Scientist: What surface does this nanobody cover on its target, a response regulator from Caulobacteraceae?

Colleague: It lies across a strand and the helices on either side, where hydrophobic and charged side chains mix. The structures are computed, and each mutation's effect is inferred from a modelled interface, not measured.

Scientist: Both chains are numbered sequentially, with no antibody scheme. The target is: MDLCIDPQDYRPEMLQPATEGSLLQVLLVEDDDADAYLISEVLMRDPRVGVIRRARDGVEALEMIDEGRAPPHLAIIDLHMPRKNGFSLLLELSVRPISGCALAVLTSSVADADAIRSKLRGANYYLTKPVAMASLAVALSDLITDVIS

The starting nanobody is: QVQLQESGGGLVQPGGSLRLSCAASGRTFSIGAMGWFRQAPGKGREFVASILTGVSDTDYTDSVKGRFTISRDNAKNTMYLQMNNLKPEDTATYYCARSLRILRPADESDYKHWGQGTQVTVSS

Folding the sequences together gives this model.
């Protein structure tokens, strides 16, 4: 049975892949509704993306991962969130069986220490949120290309 | 998209020094790894050194620690490898490479963009 995504009807908990084969299962961990919307819109336009689920913080993200039968292929994680921030989330993920899940930080932080700390806690990628929508689209497209290669 | 050009190779006597340069062009929106790899005749390509772009986090293979220093000039978008106390065993073609990944800078398979290489020969 083939499942397809409807690009005009974004529903993060429900998904139909557009083609057979492995499409990306993406977990977006982002507390800002405006950023989550923009990031999700860019991701949904990429034909390689199958499922997008959004968690509003690290607690919700862990609940989704712990409830699932398989980890997502890509987790996009903001560093600065209430309750459980991105650094704490990275640490918690480091002790879970999430093999095959790429961990990408996408953050507005420009501090060198944040990138180093993210690496030490197991992040595979570190991206600074671009100001322009077109730059965000290029950054996320490059990320997806690297993840599936 | 990203293009890499090495320079600075040459012939040098044992104990000598060379500085390799890798000029990068193209746009990048991520912190990632820039690395040096080398390949001697008849051998596989091996990791030498890496630096995360935008930060000072570096890594080196054991055989070059204390002799080689990797650095970056942000204004010129150029990575350098200062090679001191060169030994005949350092003779190889040196390649610069770029990865979007930050976790495993020594893993050759993570590097998707490569230069053409520059020859370093250490011989008396």
């Amino acid at each position: 049975m083939d499942l397809c995504i409807d690009p005009q009807d974004y529903r993060p908990e429900m998904l139909q892949p557009a083609t057979e084969g492995s499409l990306l299962q993406v977990l977006l961990v982002e507390d800002d509704d405006a950023d989550a919307y923009l990031i999700s819109e860019v991701l949904m336009r990429d034909p390689r993306v199958g499922v997008i689920r959004r968690a509003r913080d690290g607690v919700e993200a862990l609940e989704m991962i712990d409830e699932g039968r398989a980890p997502p292929h890509l987790a996009i994680i903001d560093l600065h969130m209430p309750r459980k921030n991105g650094f704490s989330l990275l640490l918690e993920l480091s002790v879970r069986p999430i093999s095959g899940c790429a961990l990408a930080v996408l953050t507005s932080s420009v501090a060198d220490a944040d990138a180093i700390r993210s690496k030490l806690r197991g992040a595979n990628y570190y991206l600074t949120k671009p100001v322009a929508m077109a730059s965000l689209a290029v950054a996320l497209s490059d990320l997806i290309t690297d993840v599936i290669s | 998209q990203v293009q890499l050009q090495e320079s600075g190779g040459g012939l040098v006597q044992p104990g000598g020094s060379l500085r390799l340069s890798c000029a990068a062009s193209g746009r990048t929106f991520s912190i990632g790894a820039m690395g040096w790899f080398r390949q001697a005749p008849g051998k596989g390509r091996e990791f030498v050194a890496s630096i995360l772009t935008g930060v000072s986090d570096t890594d080196y293979t054991d055989s070059v620690k204390g002799r080689f220093t990797i650095s970056r000039d942000n204004a010129k978008n150029t990575m350098y490898l200062q090679m001191n106390n060169l030994k005949p065993e350092d003779t190889a073609t040196y390649y610069c490479a770029r990865s979007l990944r930050i976790l495993r800078p020594a893993d050759e398979s993570d590097y998707k963009h490569w230069g053409q290489g520059t020859q370093v020969t250490v011989s008396s």

What does F29I/R101D/L103D do to the binder?

Colleague: F29 in CDR1 rests on the target's S135, V138 and A139. In CDR3, R101 lies against Y125, hydrogen-bonds to it and forms a salt bridge with D146, while L103 touches G122. The mutant is expected to hurt badly, and has no reliable placement. Aspartate might be repelled by D146, but no mutation can be singled out.

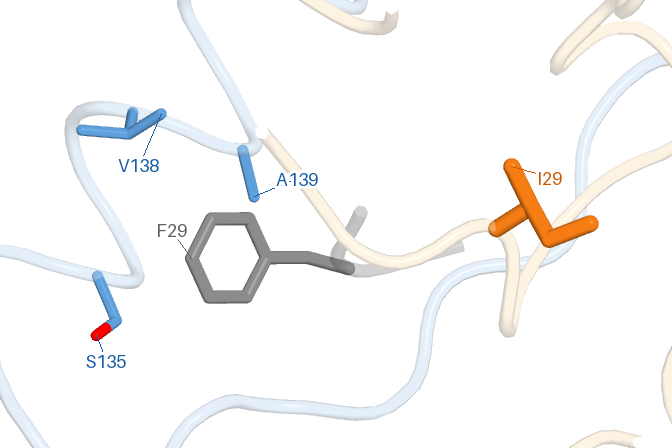
F29I overlaid on the earlier pose near S135, V138 and A139, with the old side chain gray, the new one orange and target residues blue. In every panel, a dashed line is a polar contact in that particular model; the text counts only contacts that most of the models share.

Scientist: And S30L/L52G/I102A?

Colleague: The binder's S30 touches the target's L127, and L52 in CDR2 meets K119. I102 nestles against K119, A123 and Y125, with a backbone hydrogen bond to N124. These changes are expected to hurt greatly, leaving the binding mode uncertain. Shrinking L52 and I102 plausibly removes hydrophobic contact, though S30L could contribute.

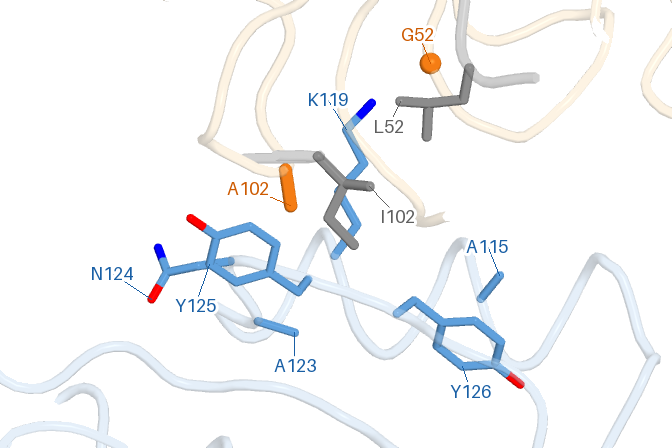
I102A and L52G near the target's K119, A123, N124 and Y125.

Scientist: What about R101V alone?

Colleague: That removes the arginine engaging the target's Y125 and D146, and is expected to hurt severely. No dependable pose emerges. Valine is short, branched and nonpolar, so it probably suits this partly polar spot poorly.

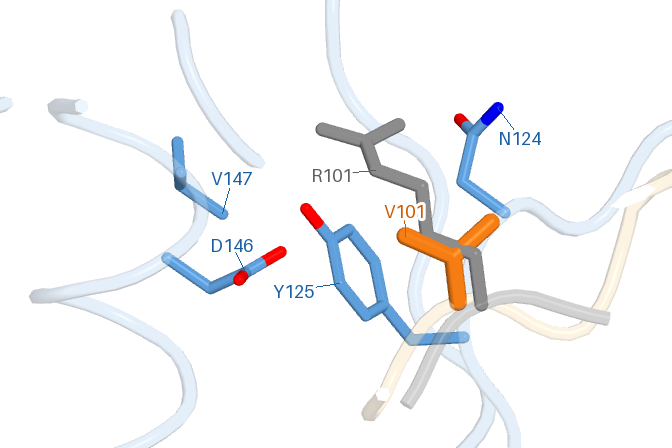
R101V beside the target's Y125 and D146.

Scientist: How does K112H fare?

Colleague: The binder's K112, in CDR3, only grazes the target's D146 and S149. Histidine is expected to hurt a great deal, with no trustworthy docking. Losing positive charge near D146 may matter, but such faint contacts don't explain the size of the effect.

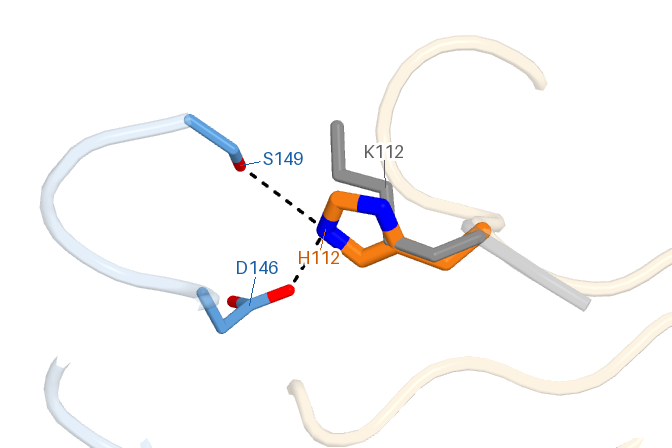
K112H near the target's D146 and S149.

Scientist: Suppose we take L100V/R101S/L103V?

Colleague: The binder's L100 sits against the target's Y125, D142 and D146, while R101 and L103 have their original contacts. Shortening them together is expected to hurt markedly, and the pose becomes unreliable. The loop may no longer fill the space around Y125, though the mutations can't be separated.

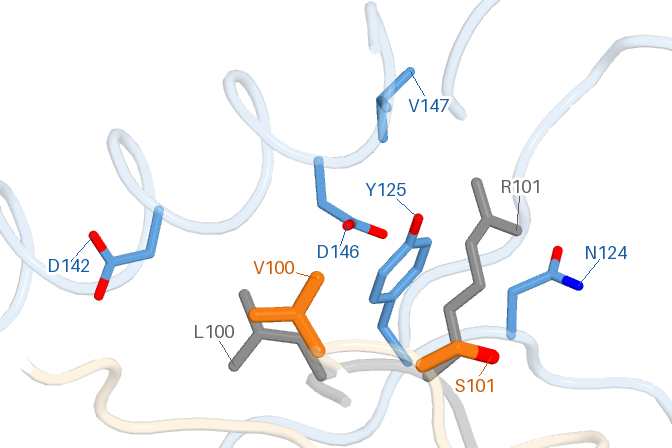
L100V and R101S near the target's Y125, D142 and D146.

Scientist: What happens in CDR1 with R27S/F29T/I31N?

Colleague: R27 brushes the target's S135, F29 covers the helix there, and I31 lies against Y126, sharing a backbone hydrogen bond with it. The expected effect is about neutral, so the starting design stays. S27 and T29 make no lasting contact, and N31 touches L127. The phenylalanine's contacts seem dispensable, at least in this combination.

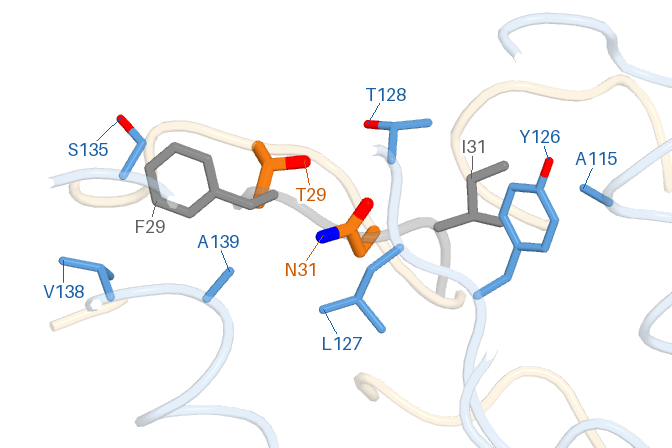
F29T and I31N near the target's Y126, L127, S135 and V138.

Scientist: And D57T in CDR2?

Colleague: The binder's D57 forms a salt bridge with the target's K119. Threonine is expected to hurt sharply, and the nanobody has no convincing position. A neutral side chain cannot balance the lysine's charge, suggesting that this pair anchors CDR2.

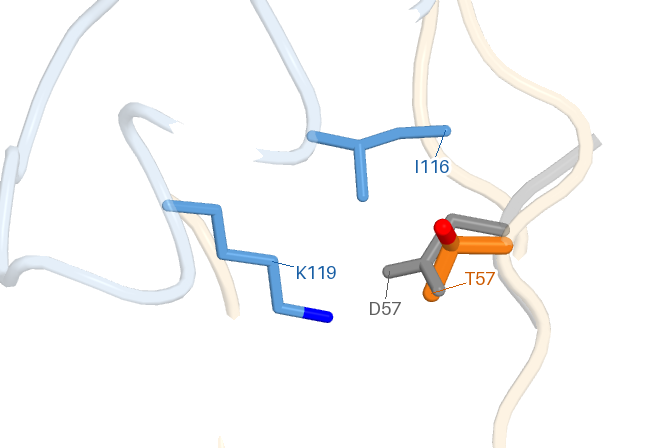
D57T overlaid on the earlier pose, near the target's I116 and K119.

Scientist: What does R101G do?

Colleague: It strips away the side chain that meets the target's Y125 and D146. This is expected to hurt heavily, again without a settled pose. Glycine offers the tyrosine no side chain and may also loosen the loop.

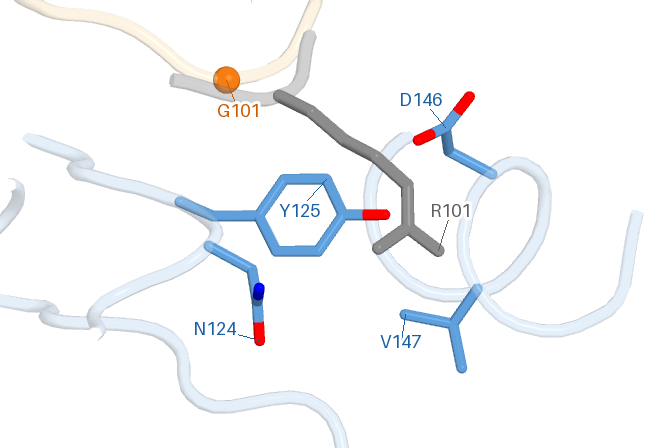
R101G beside the target's Y125 and D146.

Scientist: How about F29A?

Colleague: It removes the ring resting on the target's S135, V138 and A139. That is expected to help, and the mutant becomes the best design so far. A29 makes a backbone hydrogen bond to T128. Perhaps the small side chain lets CDR1 settle nearer the strand, although threonine brought no such bond in its combination.

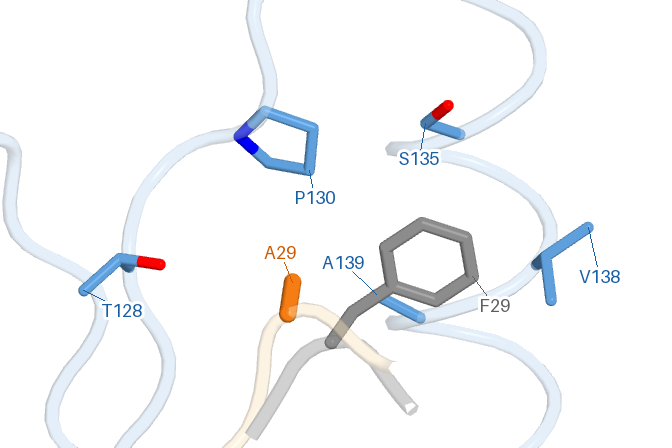
F29A near the target's T128, S135, V138 and A139.

Scientist: With A29 kept, what about S30T/G54E/L103F?

Colleague: The binder's S30 touches the target's L127, G54 skims D112, and L103 meets G122. The mutant is expected to hurt substantially. T30 only brushes Y126 and L127, E54 stays marginally in touch with D112, F103 still meets G122, and I102 loses A123. Repulsion between E54 and D112 or weaker contact at position 30 could contribute, but neither is isolated.

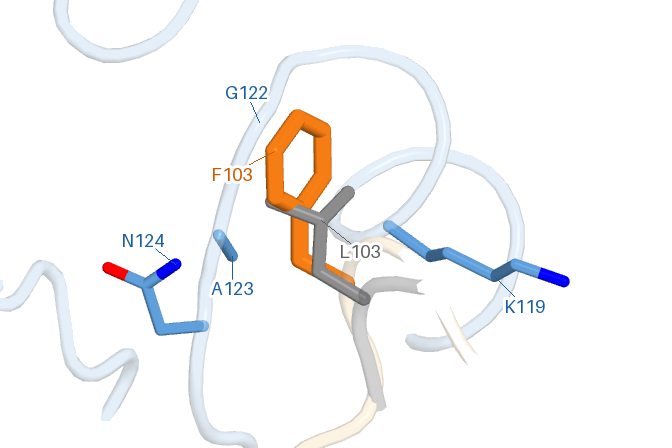
L103F near the target's K119, G122, A123 and N124.

Scientist: And R104N?

Colleague: R104 in CDR3 has no persistent contact with the target. The mutation is expected to make little difference and isn't kept. Asparagine makes no lasting contact either, so this position probably contributes little.

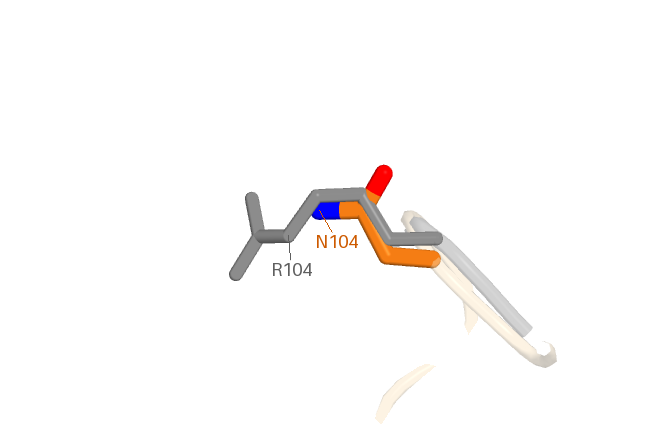
R104N, with no target residue close enough to be drawn.

Scientist: What if we make R101N?

Colleague: In the A29 design, the arginine still engages the target's Y125 and D146. Asparagine is expected to leave things about level, and isn't adopted. N101 lies against N124 and Y125 without the salt bridge. The binder's L52 gains contact with K119 and L103 with N124, while I102 loses A123. A polar side chain that covers Y125 may suffice, which would fit valine and glycine faring poorly, though those mutants still had F29.

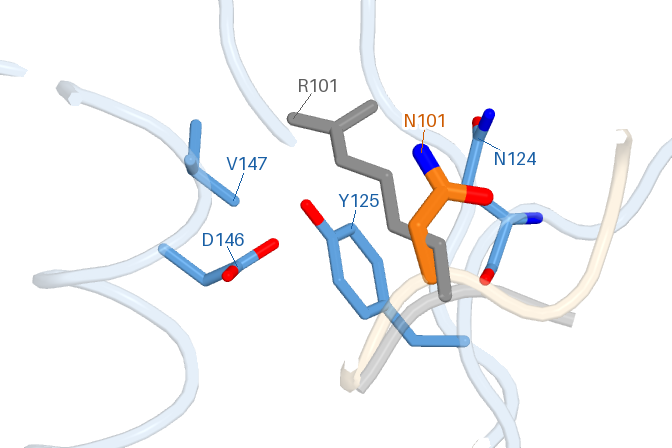
R101N near the target's N124, Y125 and D146.

Scientist: What comes of G32N/A33T/L103N?

Colleague: G32 and A33 in CDR1 make no regular target contact, and L103 touches the target's G122. Together the mutations are expected to help, giving a new best design so far. N32 and T33 remain out of steady contact, but N103 hydrogen-bonds to N124. I102 gains contact with N124 and Y126, while R101 loses its salt bridge. The new hydrogen bond may seat CDR3 better, though this mutant alone can't assign credit.

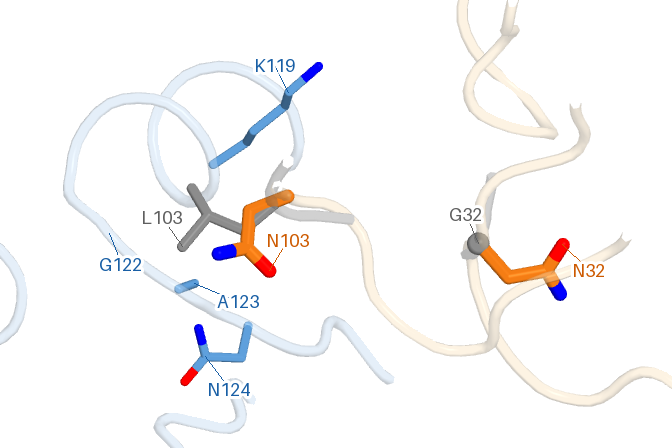
L103N and G32N near the target's G122, A123 and N124.

Scientist: And N103L, keeping the rest?

Colleague: That replaces the asparagine bonded to the target's N124. The reversal is expected to hurt, so N103 stays. Leucine returns to G122 and its side chain cannot hydrogen-bond. This isolates a contribution from N103, probably through its amide, while the value of N32 and T33 remains unknown.

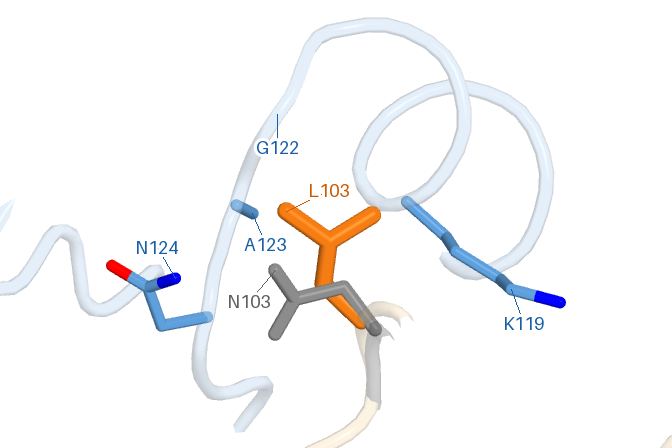
N103L near the target's G122 and N124.

Scientist: How does I31V/I102S/K112Q compare?

Colleague: The binder's I31 pairs with the target's Y126, I102 is surrounded by K119 and A123 through Y126, and K112 lightly contacts D146 and S149. The mutant is expected to hurt considerably, with no credible pose. Serine would leave I102's niche underfilled, but changing K112 alone was damaging too, so the cause is unresolved.

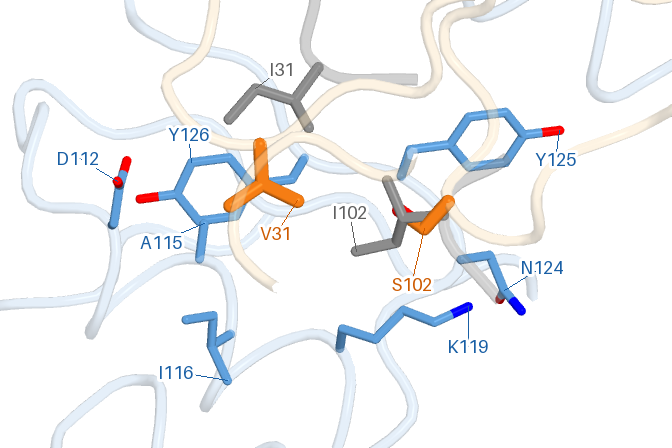
I102S and I31V near the target's K119, N124, Y125 and Y126.

Scientist: And R101F/I102M/N103D?

Colleague: The binder's R101 hydrogen-bonds to the target's Y125, I102 fills its niche, and N103 bonds to N124. Replacing them is expected to hurt a lot, leaving the docking in doubt. Phenylalanine loses the polar group, methionine changes the shape and aspartate cannot donate a side-chain hydrogen bond. Any of these could be responsible.

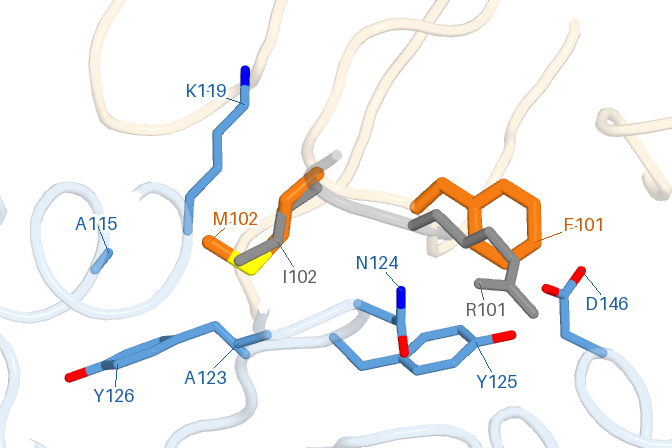
I102M and R101F near the target's K119, N124, Y125 and D146.

Scientist: Which design is best overall?

Colleague: The one carrying F29A/G32N/A33T/L103N, which has a confidently modelled interface and is predicted to bind far better than the start: QVQLQESGGGLVQPGGSLRLSCAASGRTASINTMGWFRQAPGKGREFVASILTGVSDTDYTDSVKGRFTISRDNAKNTMYLQMNNLKPEDTATYYCARSLRINRPADESDYKHWGQGTQVTVSS

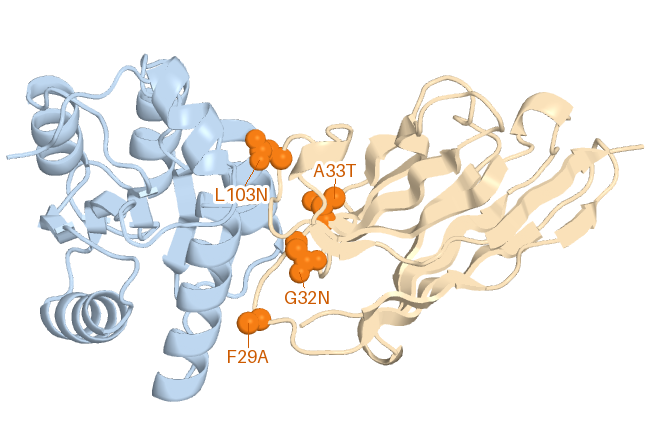
The final complex, with the target pale blue, the binder pale orange and side chains that differ from the start as orange spheres.

Scientist: So what does this target want from a binder?

Colleague: The predictions favor backbone pairing along its N124 to Y126 stretch, through the binder's I102 and I31, with hydrophobic side chains at 100 and 102 around Y125. They favor an acid at 57 facing the target's K119, asparagine at 103 for N124, and alanine over phenylalanine at 29. Position 101 takes arginine or asparagine against Y125, and its salt bridge appears optional. They disfavor valine or glycine at 101, threonine at 57 and histidine at the binder's 112. Shrinking L100 or I102 also looks risky, though that evidence comes only from combined mutations.